The target is a DUF3127 domain-containing protein from Elizabethkingia.

Target sequence: MELRGILLNKSEVKTFESGFSIQEFYLDCKRFNPNTGEPIENVLKFQTSRSVVLDTLSGLSKGQNVIVSFNPQGRVYDKKDGTGKGHAQNLDAWKIEIIQNNNTSGDHVGIDEDPDLPF

Starting nanobody, the first reference: QVQLQESGGGLVQPGGSLRLSCAASGDIFELYVLGWYRQAPGHQRELVAVKDSFGNTKYTESVKGRFTISRDNARKMVYLQMNSLKPEDTAVYYCNAEIARWSGTTGEIDSYWGQGTQVTVSS

This is the structural model for those sequences.
Amino acid sequence: MELRGILLNKSEVKTFESGFSIQEFYLDCKRFNPNTGEPIENVLKFQTSRSVVLDTLSGLSKGQNVIVSFNPQGRVYDKKDGTGKGHAQNLDAWKIEIIQNNNTSGDHVGIDEDPDLPF
Amino acid sequence: QVQLQESGGGLVQPGGSLRLSCAASGDIFELYVLGWYRQAPGHQRELVAVKDSFGNTKYTESVKGRFTISRDNARKMVYLQMNSLKPEDTAVYYCNAEIARWSGTTGEIDSYWGQGTQVTVSS
């Protein structure tokens, strides 16, 4: 699956003892209502352990426009406390392409420092 | 807390096979690394086989083609099928689980270990 988005933030890279590495990142995949022009908010969290994607993320800055290729992964599980079933899902990124550098600002001061974002 | 319990170790002749099992219990999150490490007396613990929640695997070179790691996520089990065993495979085998916990963009690695199961390969 592919989506276009703007990089809002990325986590630090964590490396397991096994040598696998993991990183999370957040894309603004906002669209606009074609009839009213109002934004349709869509902030998505992705994760990756793919070395190619980790390398691309290391060179990415907030505000860059990308195409992410990913697999949704979802599971139903039995809760430990016996209270029923839970659900978990992730968006596992396997490719990132940079679309246009003209949509990035090298000076993201202020916009990139929104304190209301949980990330 | 995650708890890991290994089983399936024992004494086997060279060329034989064993299947190690590891049962995970406690607060287990999906999408974590599960695997097997081993330690022979006087040596450092070494990676044997690991599998992430995406299905990627790593093996140490000396076991490639002989050992196979598998996971049963529904039963919270990880297995190591060991074929064509050699005296050099003699060690205590440990089950390992690793998870990442995130707070915003900051993460921590938690690592959990079983108590180990002895595998002895001798003629």
């Amino acid at each position: 699956m592919e989506l276009r988005g703007i990089l809002l933030n990325k986590s630090e890279v964590k490396t397991f003892e096994s040598g696998f590495s993991i990183q999370e990142f957040y894309l603004d995949c906002k669209r606009f209502n074609p009839n009213t022009g109002e934004p349709i908010e869509n902030v998505l969290k992705f994760q990756t352990s793919r070395s190619v994607v980790l390398d691309t993320l290391s060179g990415l800055s907030k505000g860059q426009n990308v195409i992410v290729s990913f697999n949704p992964q979802g599971r139903v599980y039995d809760k430990k406390d016996g209270t029923g079933k839970g659900h978990a899902q992730n968006l596992d990124a396997w490719k990132i392409e940079i679309i246009q550098n003209n949509n990035t600002s090298g000076d993201h001061v202020g916009i990139d420092e929104d304190p209301d974002l949980p990330f | 807390q995650v708890q890991l319990q290994e089983s399936g170790g024992g004494l086997v002749q060279p060329g034989g096979s064993l299947r190690l099992s590891c049962a995970a219990s406690g607060d287990i999150f999906e999408l974590y690394v599960l695997g097997w490490y081993r330690q022979a007396p006087g040596h450092q613990r070494e990676l044997v086989a690991v599998k992430d929640s995406f299905g990627n695997t790593k093996y140490t070179e000396s076991v490639k083609g002989r050992f196979t790691i598998s996971r049963d996520n529904a039963r919270k089990m990880v297995y190591l099928q060991m074929n064509s065993l050699k005296p050099e495979d003699t060690a205590v085998y440990y089950c390992n689980a690793e998870i990442a916990r995130w707070s915003g963009t900051t993460g921590e690695i938690d690592s959990y270990w079983g108590q180990g199961t002895q595998v002895t390969v001798s003629s």

Every structure and effect reported here comes from a computed prediction of the interface, not from measurement.

## Variant 1: D27L, V50E

Binder D27 in CDR1 grazes target K80, and V50 in CDR2 rests against target S18 and F20. With D27L and V50E, predicted binding suffers badly, and the reference stays. No reliable pose emerges. A charge beside the target's F20 ring may be costly, but the two changes are not separated.

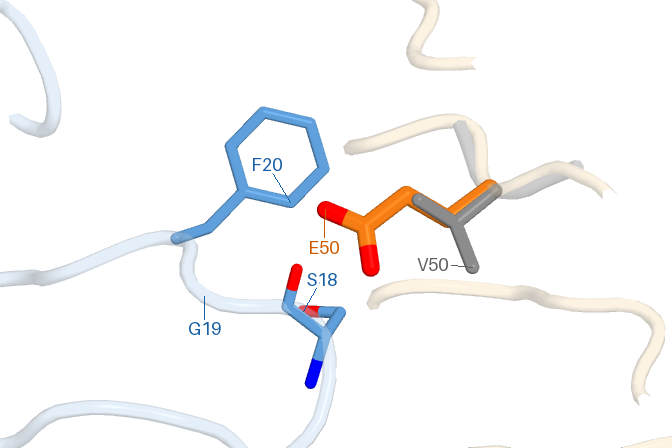
V50E laid onto the reference pose near target S18 and F20, with the old side chain gray, the new one orange and target residues blue. Throughout, dashed lines are the polar contacts of just the one model drawn; some don't hold up in repeat predictions, and the text doesn't count them.

## Variant 2: G107H

G107H alters a CDR3 glycine whose backbone hydrogen-bonds to target E12 and K14. The modelled grip loosens greatly, and the change is dropped. The binder cannot be placed with confidence; this close backbone approach probably leaves no room for a side chain.

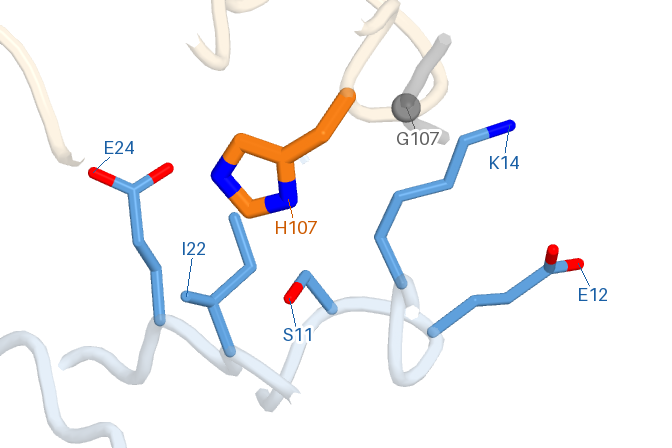
G107H beside target S11, E12 and K14.

## Variant 3: I99L, G104V

In CDR3, I99 brushes target F16, and G104 brushes target Y26, P118 and F119. If the binder undergoes I99L and G104V, the complex is expected to form far less readily. Neither is kept. With no dependable pose, contacts cannot show which change is responsible.

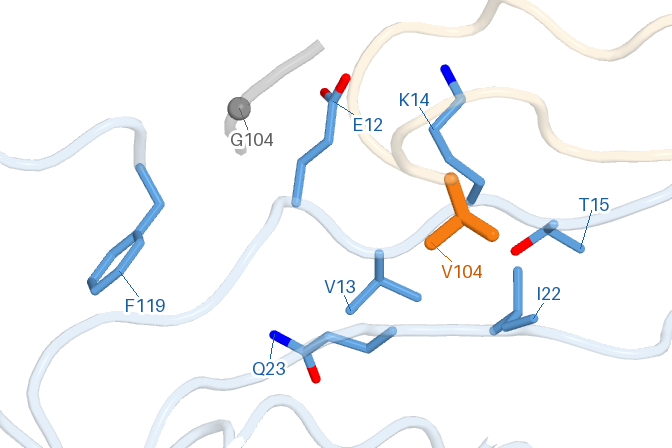
G104V laid onto the reference pose near target E12, K14 and F119.

## Variant 4: T106G

T106 in CDR3 makes only glancing contact with target E12. The model says T106G weakens the interface, so threonine stays. The pose is uncertain, but a further glycine beside binder G107 may make the loop too flexible.

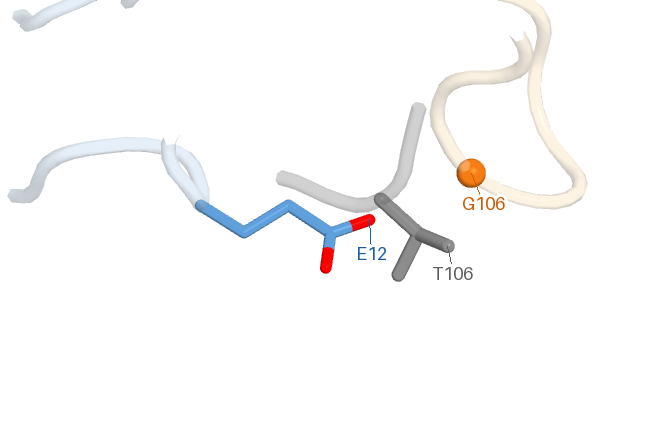
T106G laid onto the reference pose beside target E12.

## Variant 5: D27H, E98N

Binder D27 grazes target K80. E98 in CDR3 lies against target F16 and E17 and hydrogen-bonds to E17 and S18, despite sharing E17's negative charge. Under D27H and E98N, predicted affinity hardly moves, and the reference stays.

H27 now meets target K79 and K80, while N98 keeps only F16. Nearby CDR1 residues gain contacts with target Y77 and D78, and some packing on target F20 and D92 disappears. Gains and losses may cancel.

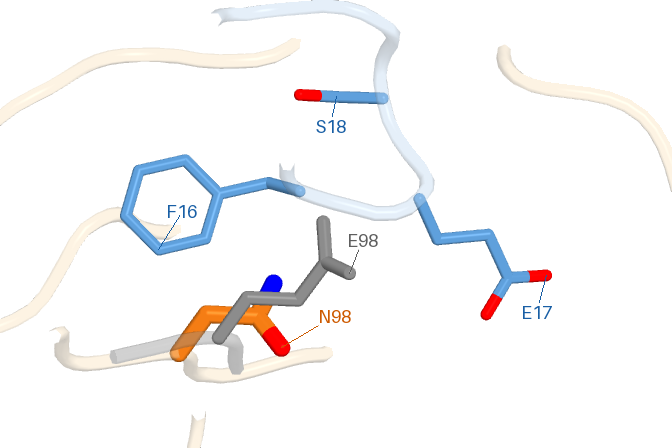
E98N beside target F16, E17 and S18.

## Variant 6: W102F

W102 in CDR3 sits among target S11, K14, I22, Q23 and E24, hydrogen-bonding to E24. With W102F, predicted binding improves, and this variant becomes the reference.

F102 loses Q23 and the hydrogen bond but keeps the other packing. Binder F54 now reaches target I22, and binder I109 reaches target T15. The smaller ring may let the binder settle more closely.

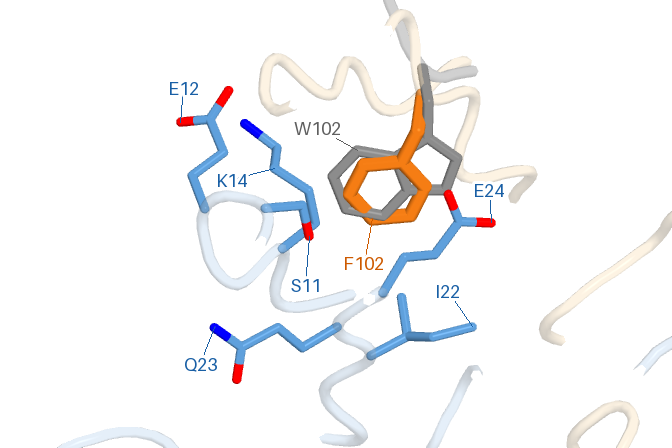
W102F among target S11, K14, I22 and E24.

## Variant 7: Y32R

The binder is altered by Y32R in CDR1, where tyrosine skims target F16. Its predicted grip stays much as it was, and the change is not kept. R32 lies against target F16 and I22 and hydrogen-bonds to Q47. Binder F54 loses those same I22 and Q47 partners and I109 loses target T15, suggesting an even trade.

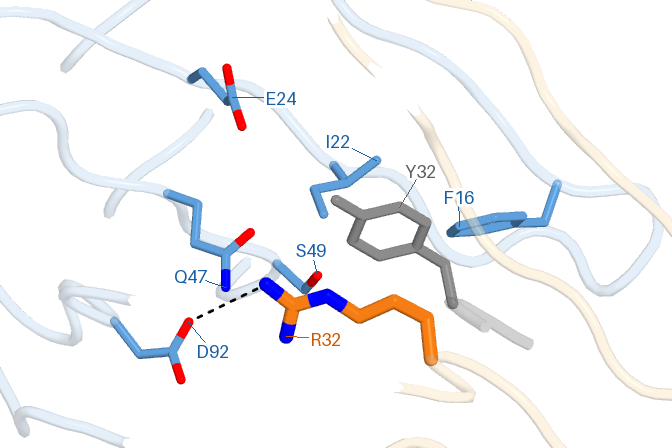
Y32R near target F16, I22 and Q47.

## Variant 8: G26I, V50A

G26 in CDR1 just reaches target K80, and binder V50 contacts target S18 and F20. After G26I and V50A, the complex is expected to form about as readily, so the reference stands. I26 finds no lasting partner, while A50 retains F20, which may be enough at this position.

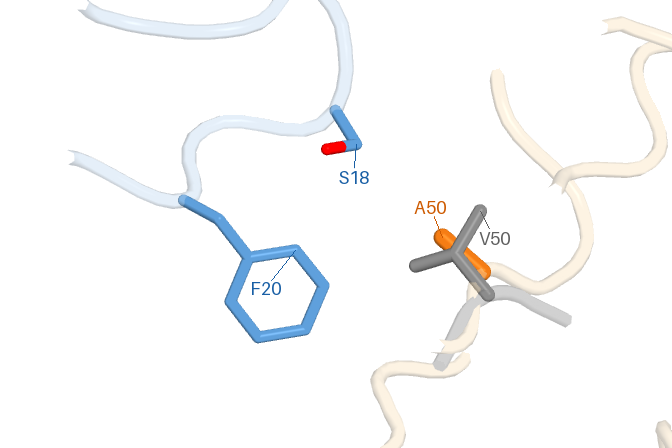
V50A beside target S18 and F20.

## Variant 9: F29Y

F29 in CDR1 leans on target Y77 and makes a backbone hydrogen bond to target R75. The model says F29Y leaves the interface about as strong, and phenylalanine stays. Y29 only brushes R75, and binder I109 loses target T15. The contacts do not explain why these losses cost so little.

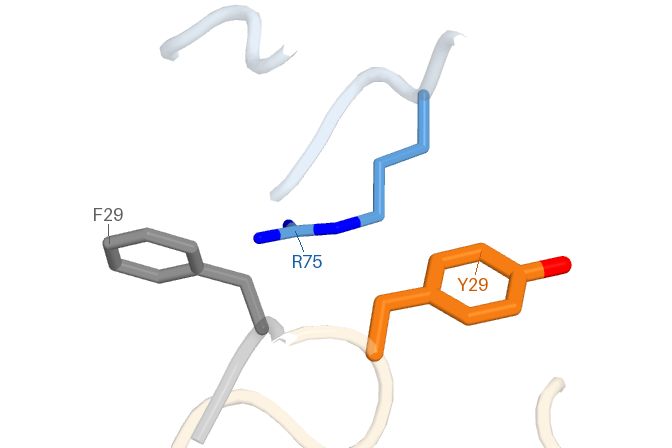
F29Y near target R75, with the old binder laid onto the new pose.

## Variant 10: F29W, T106D

Binder F29 contacts target R75 and Y77, and T106 grazes target E12. Under F29W and T106D, computed affinity moves downward, and both are discarded. W29 shifts to target A88, while D106 puts a negative charge near E12. The displaced ring, the repulsion or both could be responsible.

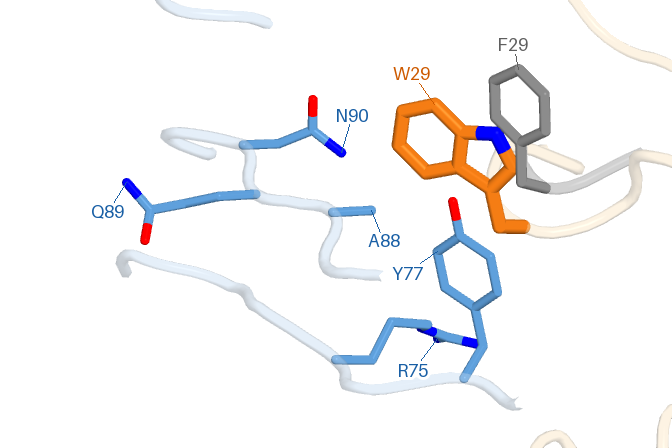
F29W near target R75, Y77 and A88.

## Variant 11: G107L

Binder G107 still holds target E12 and K14 through its backbone. With G107L, predicted binding suffers severely, and glycine stays. No trustworthy pose results. Leucine fares like the more polar histidine, which points to bulk or backbone shape as the problem.

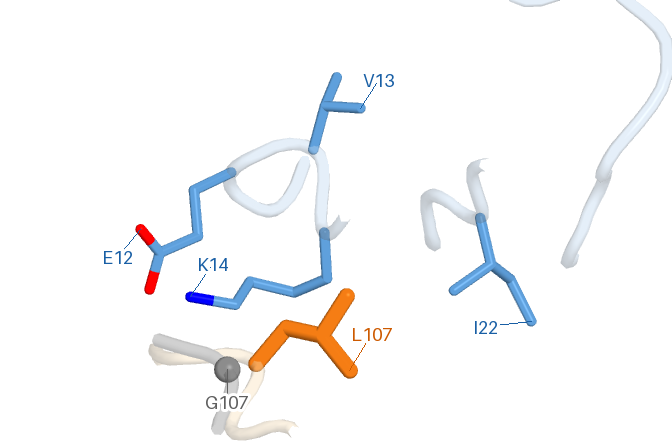
G107L laid onto the reference pose near target E12, V13 and K14.

## Variant 12: T105S

T105S alters a CDR3 threonine that nestles against target N9, K10 and S11 and pairs backbone to backbone with E12. The modelled grip loosens, and the change is dropped. S105 keeps the hydrogen bond but loses the packing, and binder F54 leaves target I22. Threonine's methyl group appears to supply useful contact.

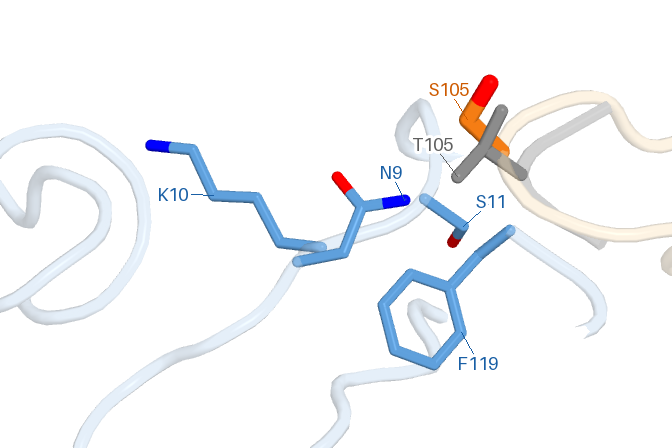
T105S beside target N9, K10 and S11.

## Variant 13: G104V

Binder G104 lightly touches target S11, Y26, P118 and F119. With G104V alone, the complex is predicted to form far less readily, and the reference stands. There is no reliable pose, but valine may crowd the target or distort the loop. This change could by itself account for variant 3, leaving the effect of I99L unknown.

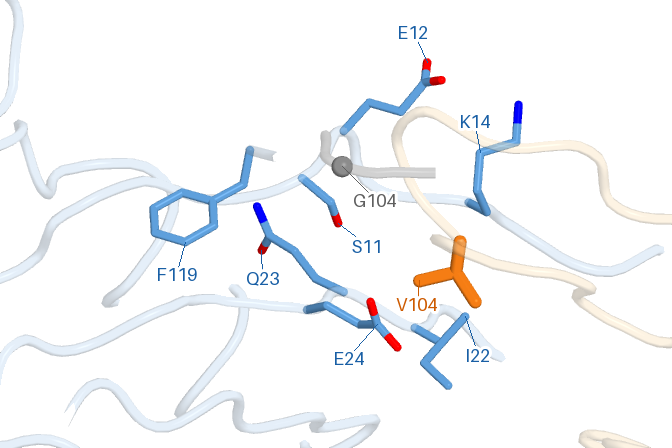
G104V laid onto the reference pose near target S11, E12 and F119.

## Variant 14: F54N

F54 in CDR2 covers target I22, Q47, T48, S49 and D92. The model says F54N strengthens the interface, and it joins W102F in the reference. N54 exchanges that packing for a hydrogen bond to target Q73, while binder I109 loses target T15. A small amide probably suits this mostly polar patch better than a hydrophobic ring.

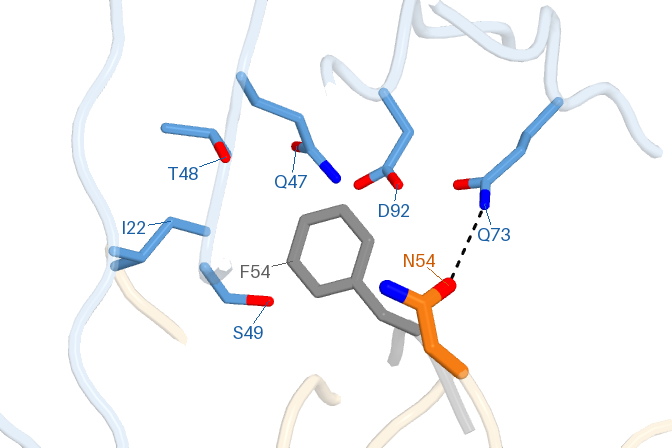
F54N near target Q47, S49, Q73 and D92.

## Variant 15: L31D, D52N

L31 in CDR1 has no consistent target contact, and D52 in CDR2 rests on target F20. Under L31D and D52N, predicted affinity moves upward, and both enter the reference.

D31 forms a salt bridge with target R75, N52 keeps F20, and binder N54 loses its bond to target Q73. Both the charge pair and a neutral neighbour for F20 are plausible gains, but neither is tested alone.

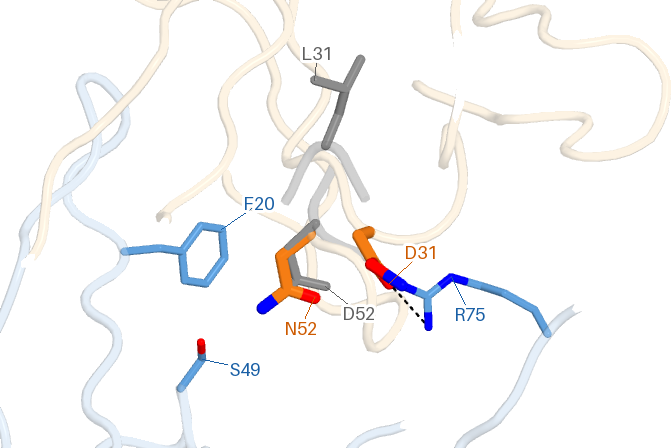
D52N and L31D with target F20, S49 and R75.

## Variant 16: G107H

In the updated reference, binder G107 retains its backbone bonds to target E12 and K14. With G107H, modelled binding again suffers heavily, and the change is rejected. H107 merely leans on K14, while binder T105 loses target K10, S11 and its backbone bond to E12. The side chain seems to lever the loop off the target.

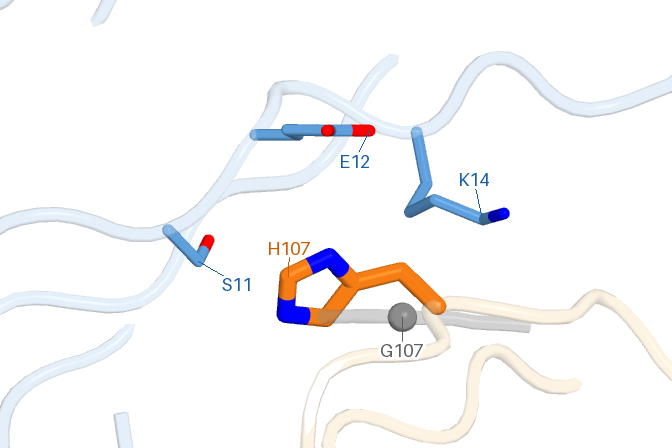
G107H with target S11, E12 and K14.

## Variant 17: V33T, F102H

The binder is altered by V33T in CDR1, where valine contacts target F16, and F102H, where the ring sits among target S11, K14, I22 and E24. Its predicted grip loosens sharply, and neither is kept. No dependable pose emerges. Both changes make a nonpolar contact more polar, and either could cause the loss.

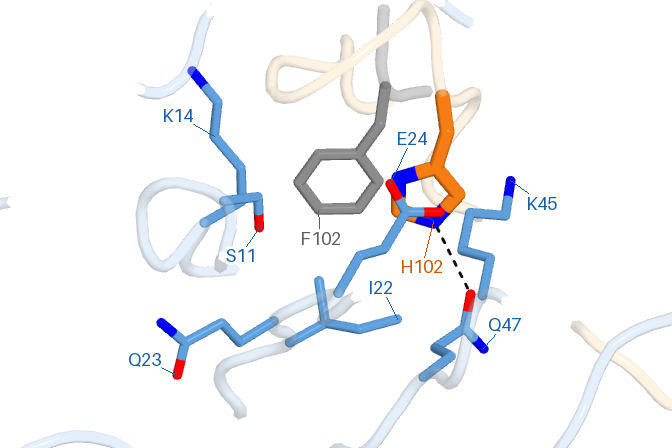
F102H among target S11, K14, I22 and E24.

## Final design

The best design is variant 15, carrying L31D, D52N, F54N and W102F. It is predicted to bind far better than the start, with moderate confidence in the modelled interface.

Final sequence: QVQLQESGGGLVQPGGSLRLSCAASGDIFEDYVLGWYRQAPGHQRELVAVKNSNGNTKYTESVKGRFTISRDNARKMVYLQMNSLKPEDTAVYYCNAEIARFSGTTGEIDSYWGQGTQVTVSS

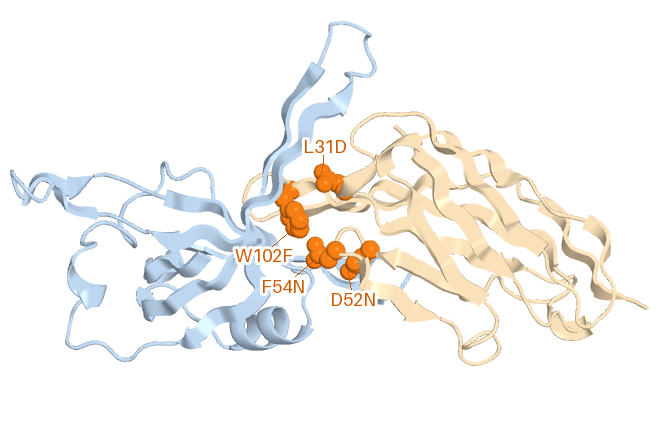
The final complex, with the target pale blue, the binder pale orange and the side chains changed by L31D, D52N, F54N and W102F as orange spheres.

## What this target wants

The predictions favor a CDR3 lying close along target K10 to K14, with glycine at binder 104 and 107 and threonine at 105 and 106. At binder 102, against target I22 and E24, they prefer phenylalanine to tryptophan.

Target F16 is covered by binder V33, E98, A100 and I109, and target F20 by binder V50, N52, N56 and K58. Nearby, the predictions favor a small polar residue at binder 54, and an acid at 31 facing target R75 together with a neutral amide at 52.

They most clearly disfavor bulk at binder 104 or 107 and trimming either threonine. A charge at 50, tryptophan at 29, an acid at 106 and added polarity at 33 or 102 are also suspect, though each is seen only in a pair of changes.